Side-chain replacements in a nanobody modelled against Wag31

The target was the cell wall synthesis protein Wag31 from Arthrobacter.

Target sequence: MRSSDISEVKFQPTRFREGYNVLEVDAFLDVAENALREWEAGRAGQLLSDDVIKQSFSATRFRDGYDQDQVDDFLNKVMFALRGYEKNTTKY

Starting nanobody, numbered sequentially along the chain: QVQLVESGGGLVQAEGSLRLSCLVSGDVSDVLAMGWYRQAPGKQREFVARILGSGSINYADSVRGRFTISKDNSKKTLYLQMGSLQPEDTAVYYCRLLAYGSYWGQGTQVTVSS

The predicted pose of the binder on its target:
Amino acid sequence: MRSSDISEVKFQPTRFREGYNVLEVDAFLDVAENALREWEAGRAGQLLSDDVIKQSFSATRFRDGYDQDQVDDFLNKVMFALRGYEKNTTKY
Amino acid sequence: QVQLVESGGGLVQAEGSLRLSCLVSGDVSDVLAMGWYRQAPGKQREFVARILGSGSINYADSVRGRFTISKDNSKKTLYLQMGSLQPEDTAVYYCRLLAYGSYWGQGTQVTVSS
């Protein structure tokens, strides 16, 4: 996956079930996109795969949120991409 | 080479309890999420509960307050404590690990009789 995949991703809104807070997910994806862009340019990004693992989002129920499975599945792809860069830049 | 093995399913009376276990074997790192899903006959697989790598826990509304998800890292085991079981909880329950890939167990049958 590339940084452009983050800017293009769309998640199903939740209506009458629990979802992830849209603002929190969008903010994290902006950070992830910037980090992938830095890695793609040959510079170390500020976000690591471990940071994706540690991220949590507030739940929403009576407002539009993002589908939790779709966000989790996408973040797994982000984690995989970050891990690939980290392995390629591991020193010694 | 990651494998998930569920156990603890079976037949139980309504209002009864069961505890499901999911043993994770193999070299597992970078776990984003672990969770339980279920599929009743003729229905699509649905989310039940998850634990994120952060430690945050989510439940489906249909099980909130009745089911408890937990894990024991030393035993590499994910649990689902199911209480106040009803016939509509009858399903095959699947363990899922979202890590450096998406892994599923074989499923364990839970049948709740009225």

All structures and outcomes were obtained by computation, and none was measured in an experiment.

The first step was L98H in CDR3 of the binder, where leucine lay against target D72 and N76. In silico, the variant underperformed the starting design by a wide margin. It could not be placed reliably on the target, so its contacts offered no explanation, although a rigid, polar ring may have fitted poorly in the space leucine occupied.

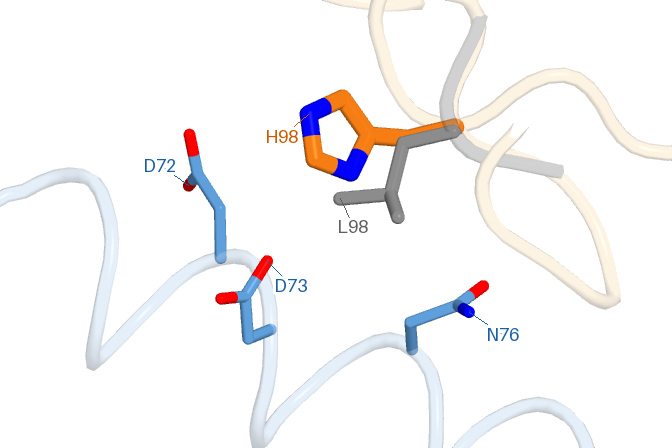
L98H laid onto the earlier design's pose, with the old side chain in gray, the new one in orange and target D72, D73 and N76 in blue. The close-ups each come from a single predicted structure, whose polar contacts are dashed; the discussion ignores those that don't recur across predictions.

The second step combined L32F and M34Q in CDR1. Binder L32 touched target V52, D72, L75 and N76, whereas M34 had no consistent partner on the target. The pair outperformed the starting design and became the current lead. F32 kept the leucine's contacts and added target I53, Q34 remained out of steady contact, and binder D30 came near the like-charged target D50. The larger ring may have covered the hydrophobic patch more fully, but an indirect effect of Q34 could not be excluded.

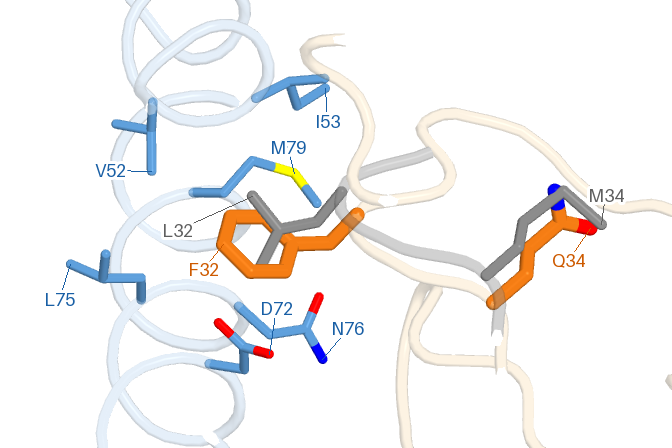
L32F and M34Q, shown with target V52, I53, D72, L75, N76 and M79.

Next came L52R in CDR2, where leucine only grazed target Y20 and D72. This replacement outperformed the current lead and was carried forward. R52 formed a salt bridge with target D72 and a hydrogen bond to the backbone of target Q55. Binder F32 also reached target M79, and binder N58 gained a hydrogen bond to target E18. Arginine probably supplied the length and positive charge to engage polar groups that leucine could not use.

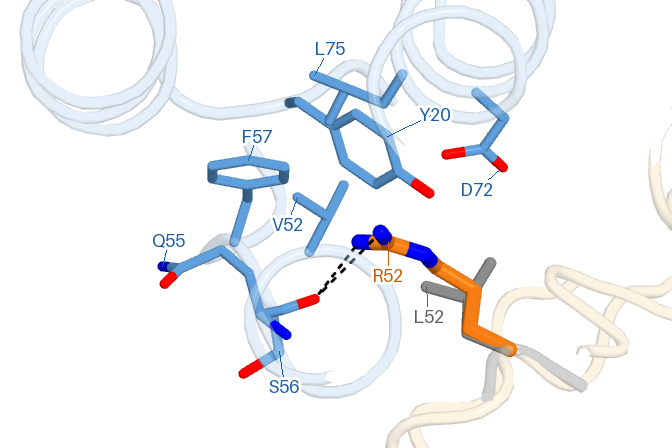
L52R among target Y20, Q55, F57 and D72.

In the fourth step, S54Y replaced a CDR2 serine that rested on target K54 and shared a backbone-to-backbone hydrogen bond with target I53. The variant underperformed, and serine was retained. Y54 lay against both target residues, but the backbone bond was lost, as was the bond from binder N58 to target E18. The bulky ring may have kept the loop from approaching closely enough to pair its backbone with the target's.

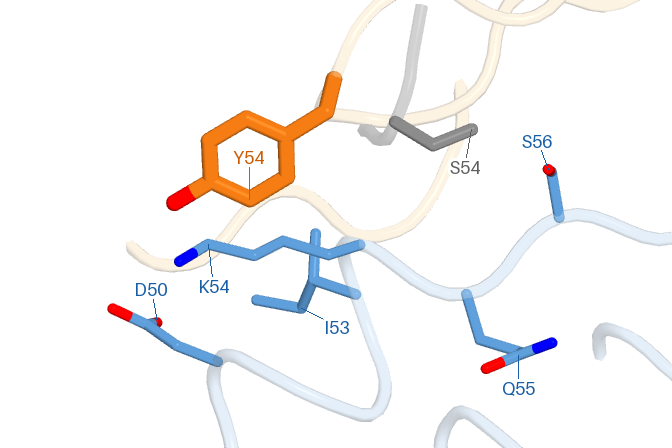
S54Y beside target I53, K54 and Q55.

The fifth step, Y100L, changed a CDR3 tyrosine that leaned on target F80. The result was about level with the current lead, which stayed in place. Leucine touched F80 as well, suggesting that this contact required neither an aromatic ring nor a hydroxyl group.

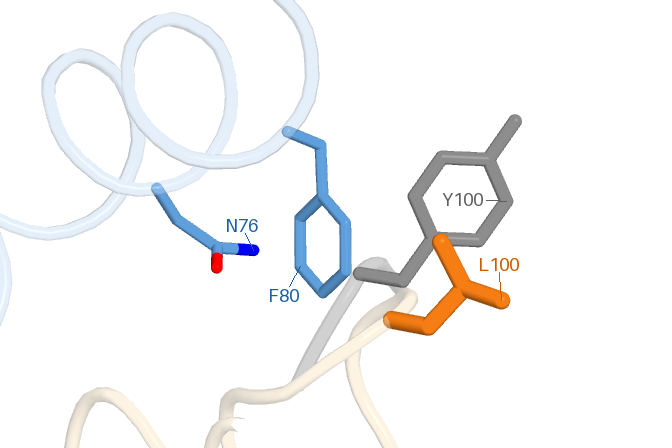
Y100L near target N76 and F80.

The sixth step introduced F32K, where the binder's phenylalanine contacted target V52, I53, D72, L75, N76 and M79. It underperformed heavily and was discarded. No dependable arrangement of the complex emerged. Despite the nearby D72, this patch was largely hydrophobic, and burying a charged amine there was probably costly.

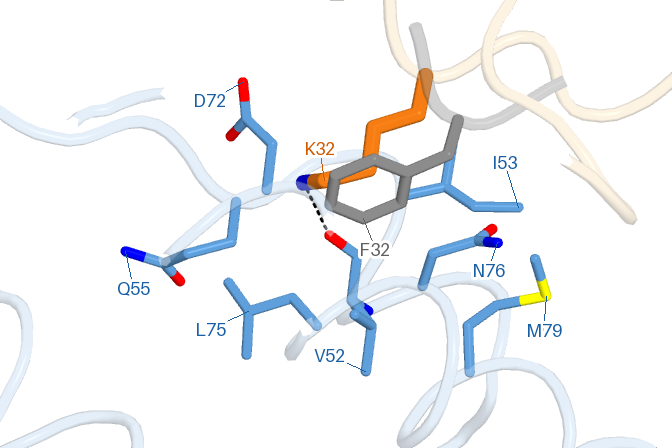
F32K, shown with target V52, I53, D72, L75, N76 and M79.

S56R in CDR2 and G101D in CDR3 were then made together. Binder S56 had only brushed the target's own S56, and binder G101 had made marginal contact with target N76. Performance in silico was essentially unchanged, and neither replacement was kept. R56 settled against target S56 and hydrogen-bonded to the backbone of target F57, while D101 found no lasting partner. Either the added contacts were worth little or the two replacements offset each other.

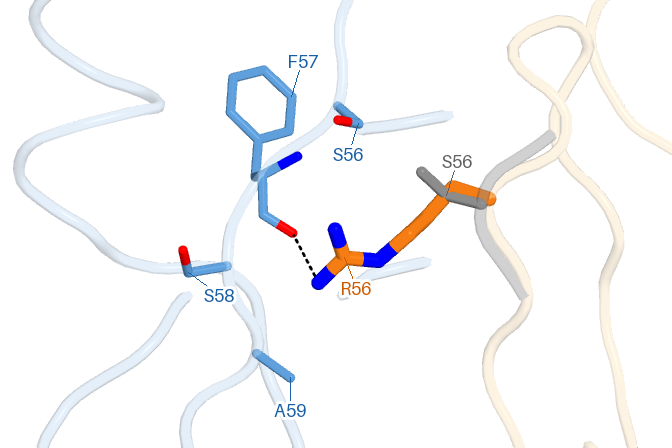
S56R in the binder, beside target S56, F57, S58 and A59.

The eighth step paired A99Y with Y100M in CDR3, where A99 lightly touched target N76 and F80 and Y100 rested on F80. The variant roughly matched the current lead and was not adopted. M100 preserved the F80 contact, but Y99 did not engage the target consistently. Binder R52 added packing against target D72 and binder R96 a salt bridge with target D69, while binder F32 lost target M79. Position 100 again appeared tolerant of different side chains.

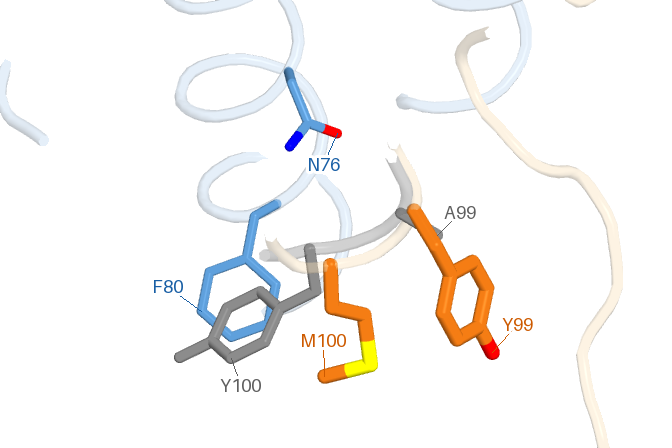
A99Y and Y100M near target N76 and F80.

In the ninth step, N58P replaced a CDR2 asparagine that hydrogen-bonded to target E18 and lay against target Q68. Proline underperformed and was set aside. It made only glancing contact with either residue, although the backbone of binder G101 gained a hydrogen bond to target N76. Proline cannot donate a hydrogen bond and also constrains the backbone, and either property could have accounted for the decline.

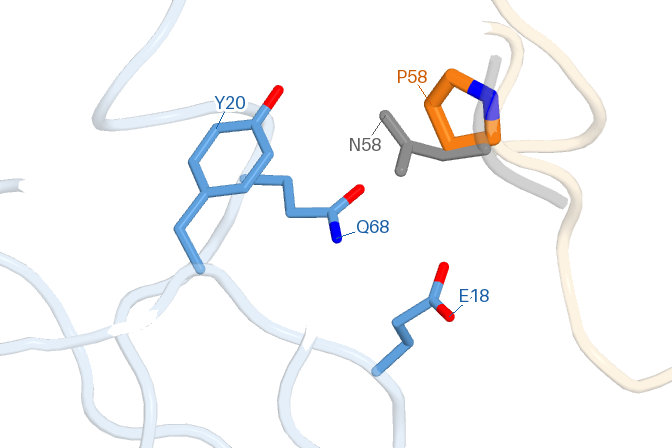
N58P beside target E18, Y20 and Q68.

The tenth step combined F32I and Y100G. Binder F32 covered target V52, I53, D72, L75, N76 and M79, and binder Y100 touched target F80. Together the replacements outperformed the current lead, and both were carried forward. I32 retained V52, I53, N76 and M79, while G100 gave up F80 and formed a backbone hydrogen bond to target N76. Isoleucine may have covered enough of the hydrophobic patch while glycine let CDR3 settle against the helix, but their contributions were not separated.

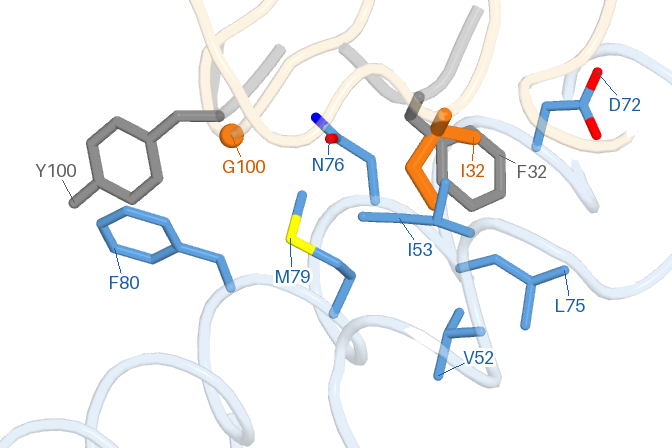
F32I and Y100G, shown with target V52, I53, N76, M79 and F80.

N58H followed, at the binder asparagine that bonded to target E18 and touched target Q68. This variant performed on a par with the current lead, so asparagine stayed. Histidine maintained the E18 hydrogen bond and rested on target Y20 in place of Q68. Taken with the proline result, this suggested that the position accepted different shapes provided they could still bond to E18.

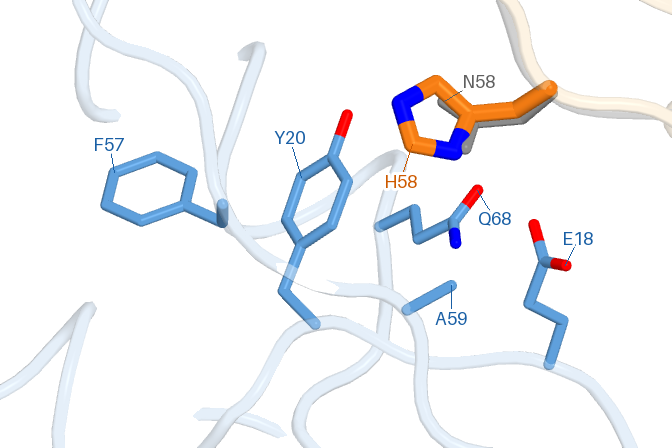
N58H among target E18, Y20, F57, A59 and Q68.

The twelfth step was R50Q in CDR2. The arginine formed salt bridges with target D69 and D72, and both touched and hydrogen-bonded to target Q68. The variant greatly underperformed in silico and was dropped. Q50 hydrogen-bonded to target Y20 and D72, but the salt bridges disappeared, along with the bond from binder N58 to target E18. Neutral hydrogen bonds apparently could not substitute for a positive charge facing this acidic stretch of helix.

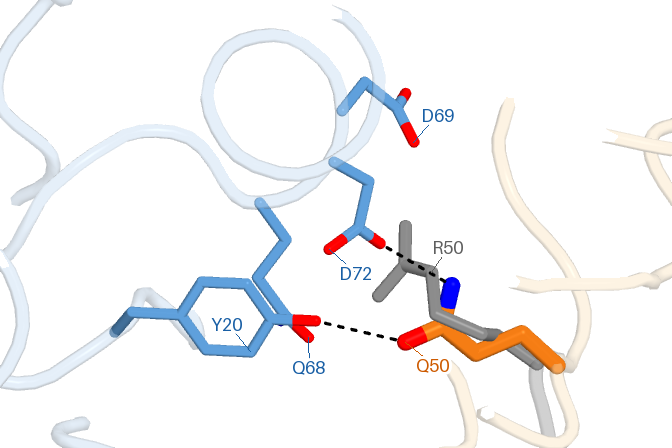
R50Q opposite target Y20, Q68, D69 and D72.

With L98F, the thirteenth step altered the CDR3 leucine lying against target D72 and N76. Phenylalanine underperformed severely, and leucine was retained. F98 kept both contacts and added target D73, and binder I32 reached target L75, but binder R96 lost its salt bridge with D73. The ring may have crowded out that charge pair. Together with L98H, the result pointed to a site poorly suited to aromatic rings.

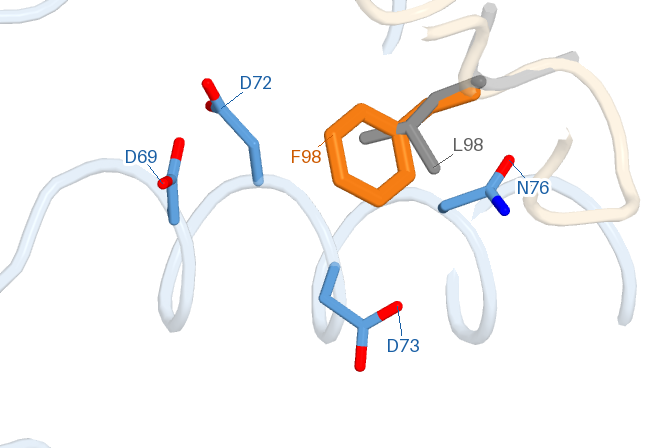
L98F beside target D69, D72, D73 and N76.

The fourteenth step, R50H, replaced the binder arginine that engaged target Q68 and paired with target D69 and D72. It underperformed the current lead and was not kept. H50 merely skimmed target Y20, Q68 and D72, and binder N58 again lost its bond to target E18. Being shorter and mostly uncharged, histidine probably shared glutamine's inability to sustain the salt bridges.

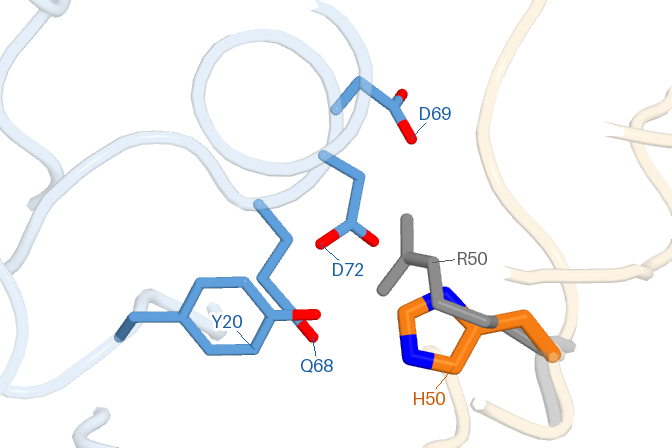
R50H opposite target Y20, Q68, D69 and D72.

A33Y was then made in CDR1, where alanine scarcely reached target D72. The variant underperformed by a large margin and was rejected. Y33 pressed against D72, a change that did not by itself explain the decline. One possibility was that the ring crowded an aspartate already paired with binder R50 and R52.

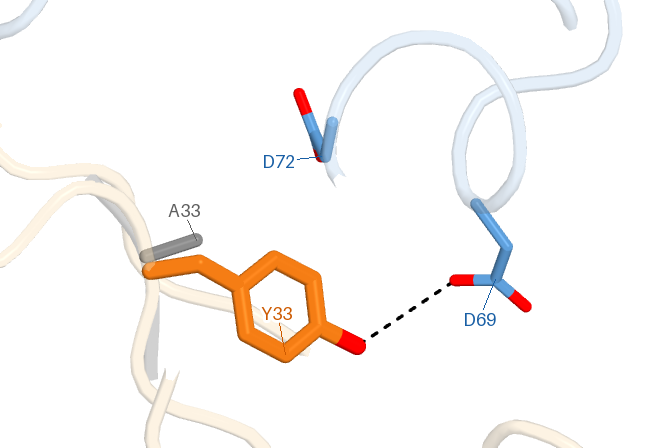
A33Y near target D69 and D72.

The sixteenth step, I32L with G100Y, restored two starting residues. Binder I32 touched target V52, I53, N76 and M79, and the G100 backbone bonded to target N76. The pair performed about as well as the current lead, which was retained. L32 lost target I53 but added D72 and L75, while Y100 kept the backbone bond and lay against target M79, F80 and R83. The broader contact brought no predicted advantage, suggesting that these positions could be filled in more than one way and that the N76 bond did not require glycine.

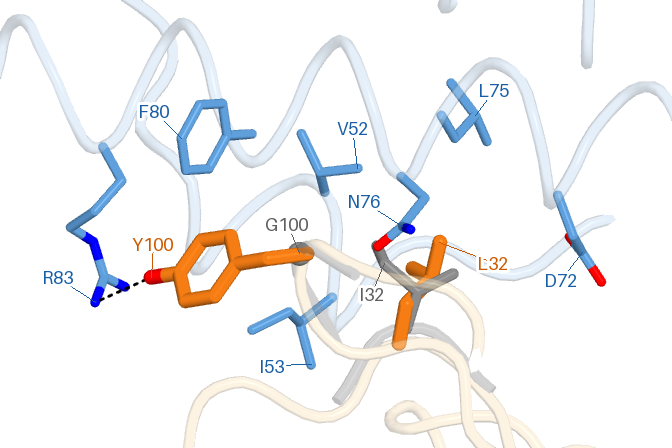
I32L and G100Y, shown with target V52, I53, D72, L75, N76, F80 and R83.

The best design overall was the one reached in the tenth step, which differed from the start by L32I, M34Q, L52R and Y100G. It far outperformed the starting nanobody in silico, and its interface was predicted with confidence.

Final sequence: QVQLVESGGGLVQAEGSLRLSCLVSGDVSDVIAQGWYRQAPGKQREFVARIRGSGSINYADSVRGRFTISKDNSKKTLYLQMGSLQPEDTAVYYCRLLAGGSYWGQGTQVTVSS

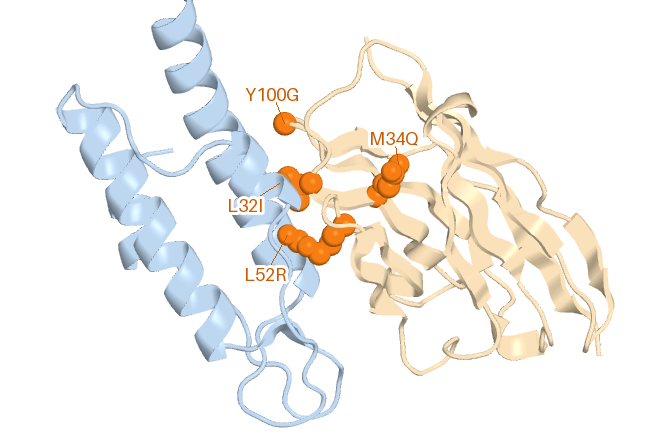
The whole final complex, with the target in pale blue, the binder in pale orange and side chains that differ from the start as orange spheres.

Overall, the predictions favored a binder that met the target's acidic helix face with long, positive side chains: R50 against target D69 and D72, R52 against D72, and R96 against D73. They also favored a hydrophobic residue at binder position 32 for the patch around target V52, I53 and M79, and leucine at 98 against target D72 and N76. Small residues were preferred at binder positions 33 and 54, the latter bonding through its backbone to target I53, as was a hydrogen-bond donor at 58 for target E18. Binder D30, Y37, D61 and R64 made further polar contacts with target R83, D69, R61 and E18, respectively, although these positions, like R96, were never varied. Position 100 was permissive, and the role of Q34 remained unresolved. The predictions disfavored removing the charge at binder position 50, placing lysine at 32 or proline at 58, and introducing rings at 33, 54 or 98, even where they added contact with the target.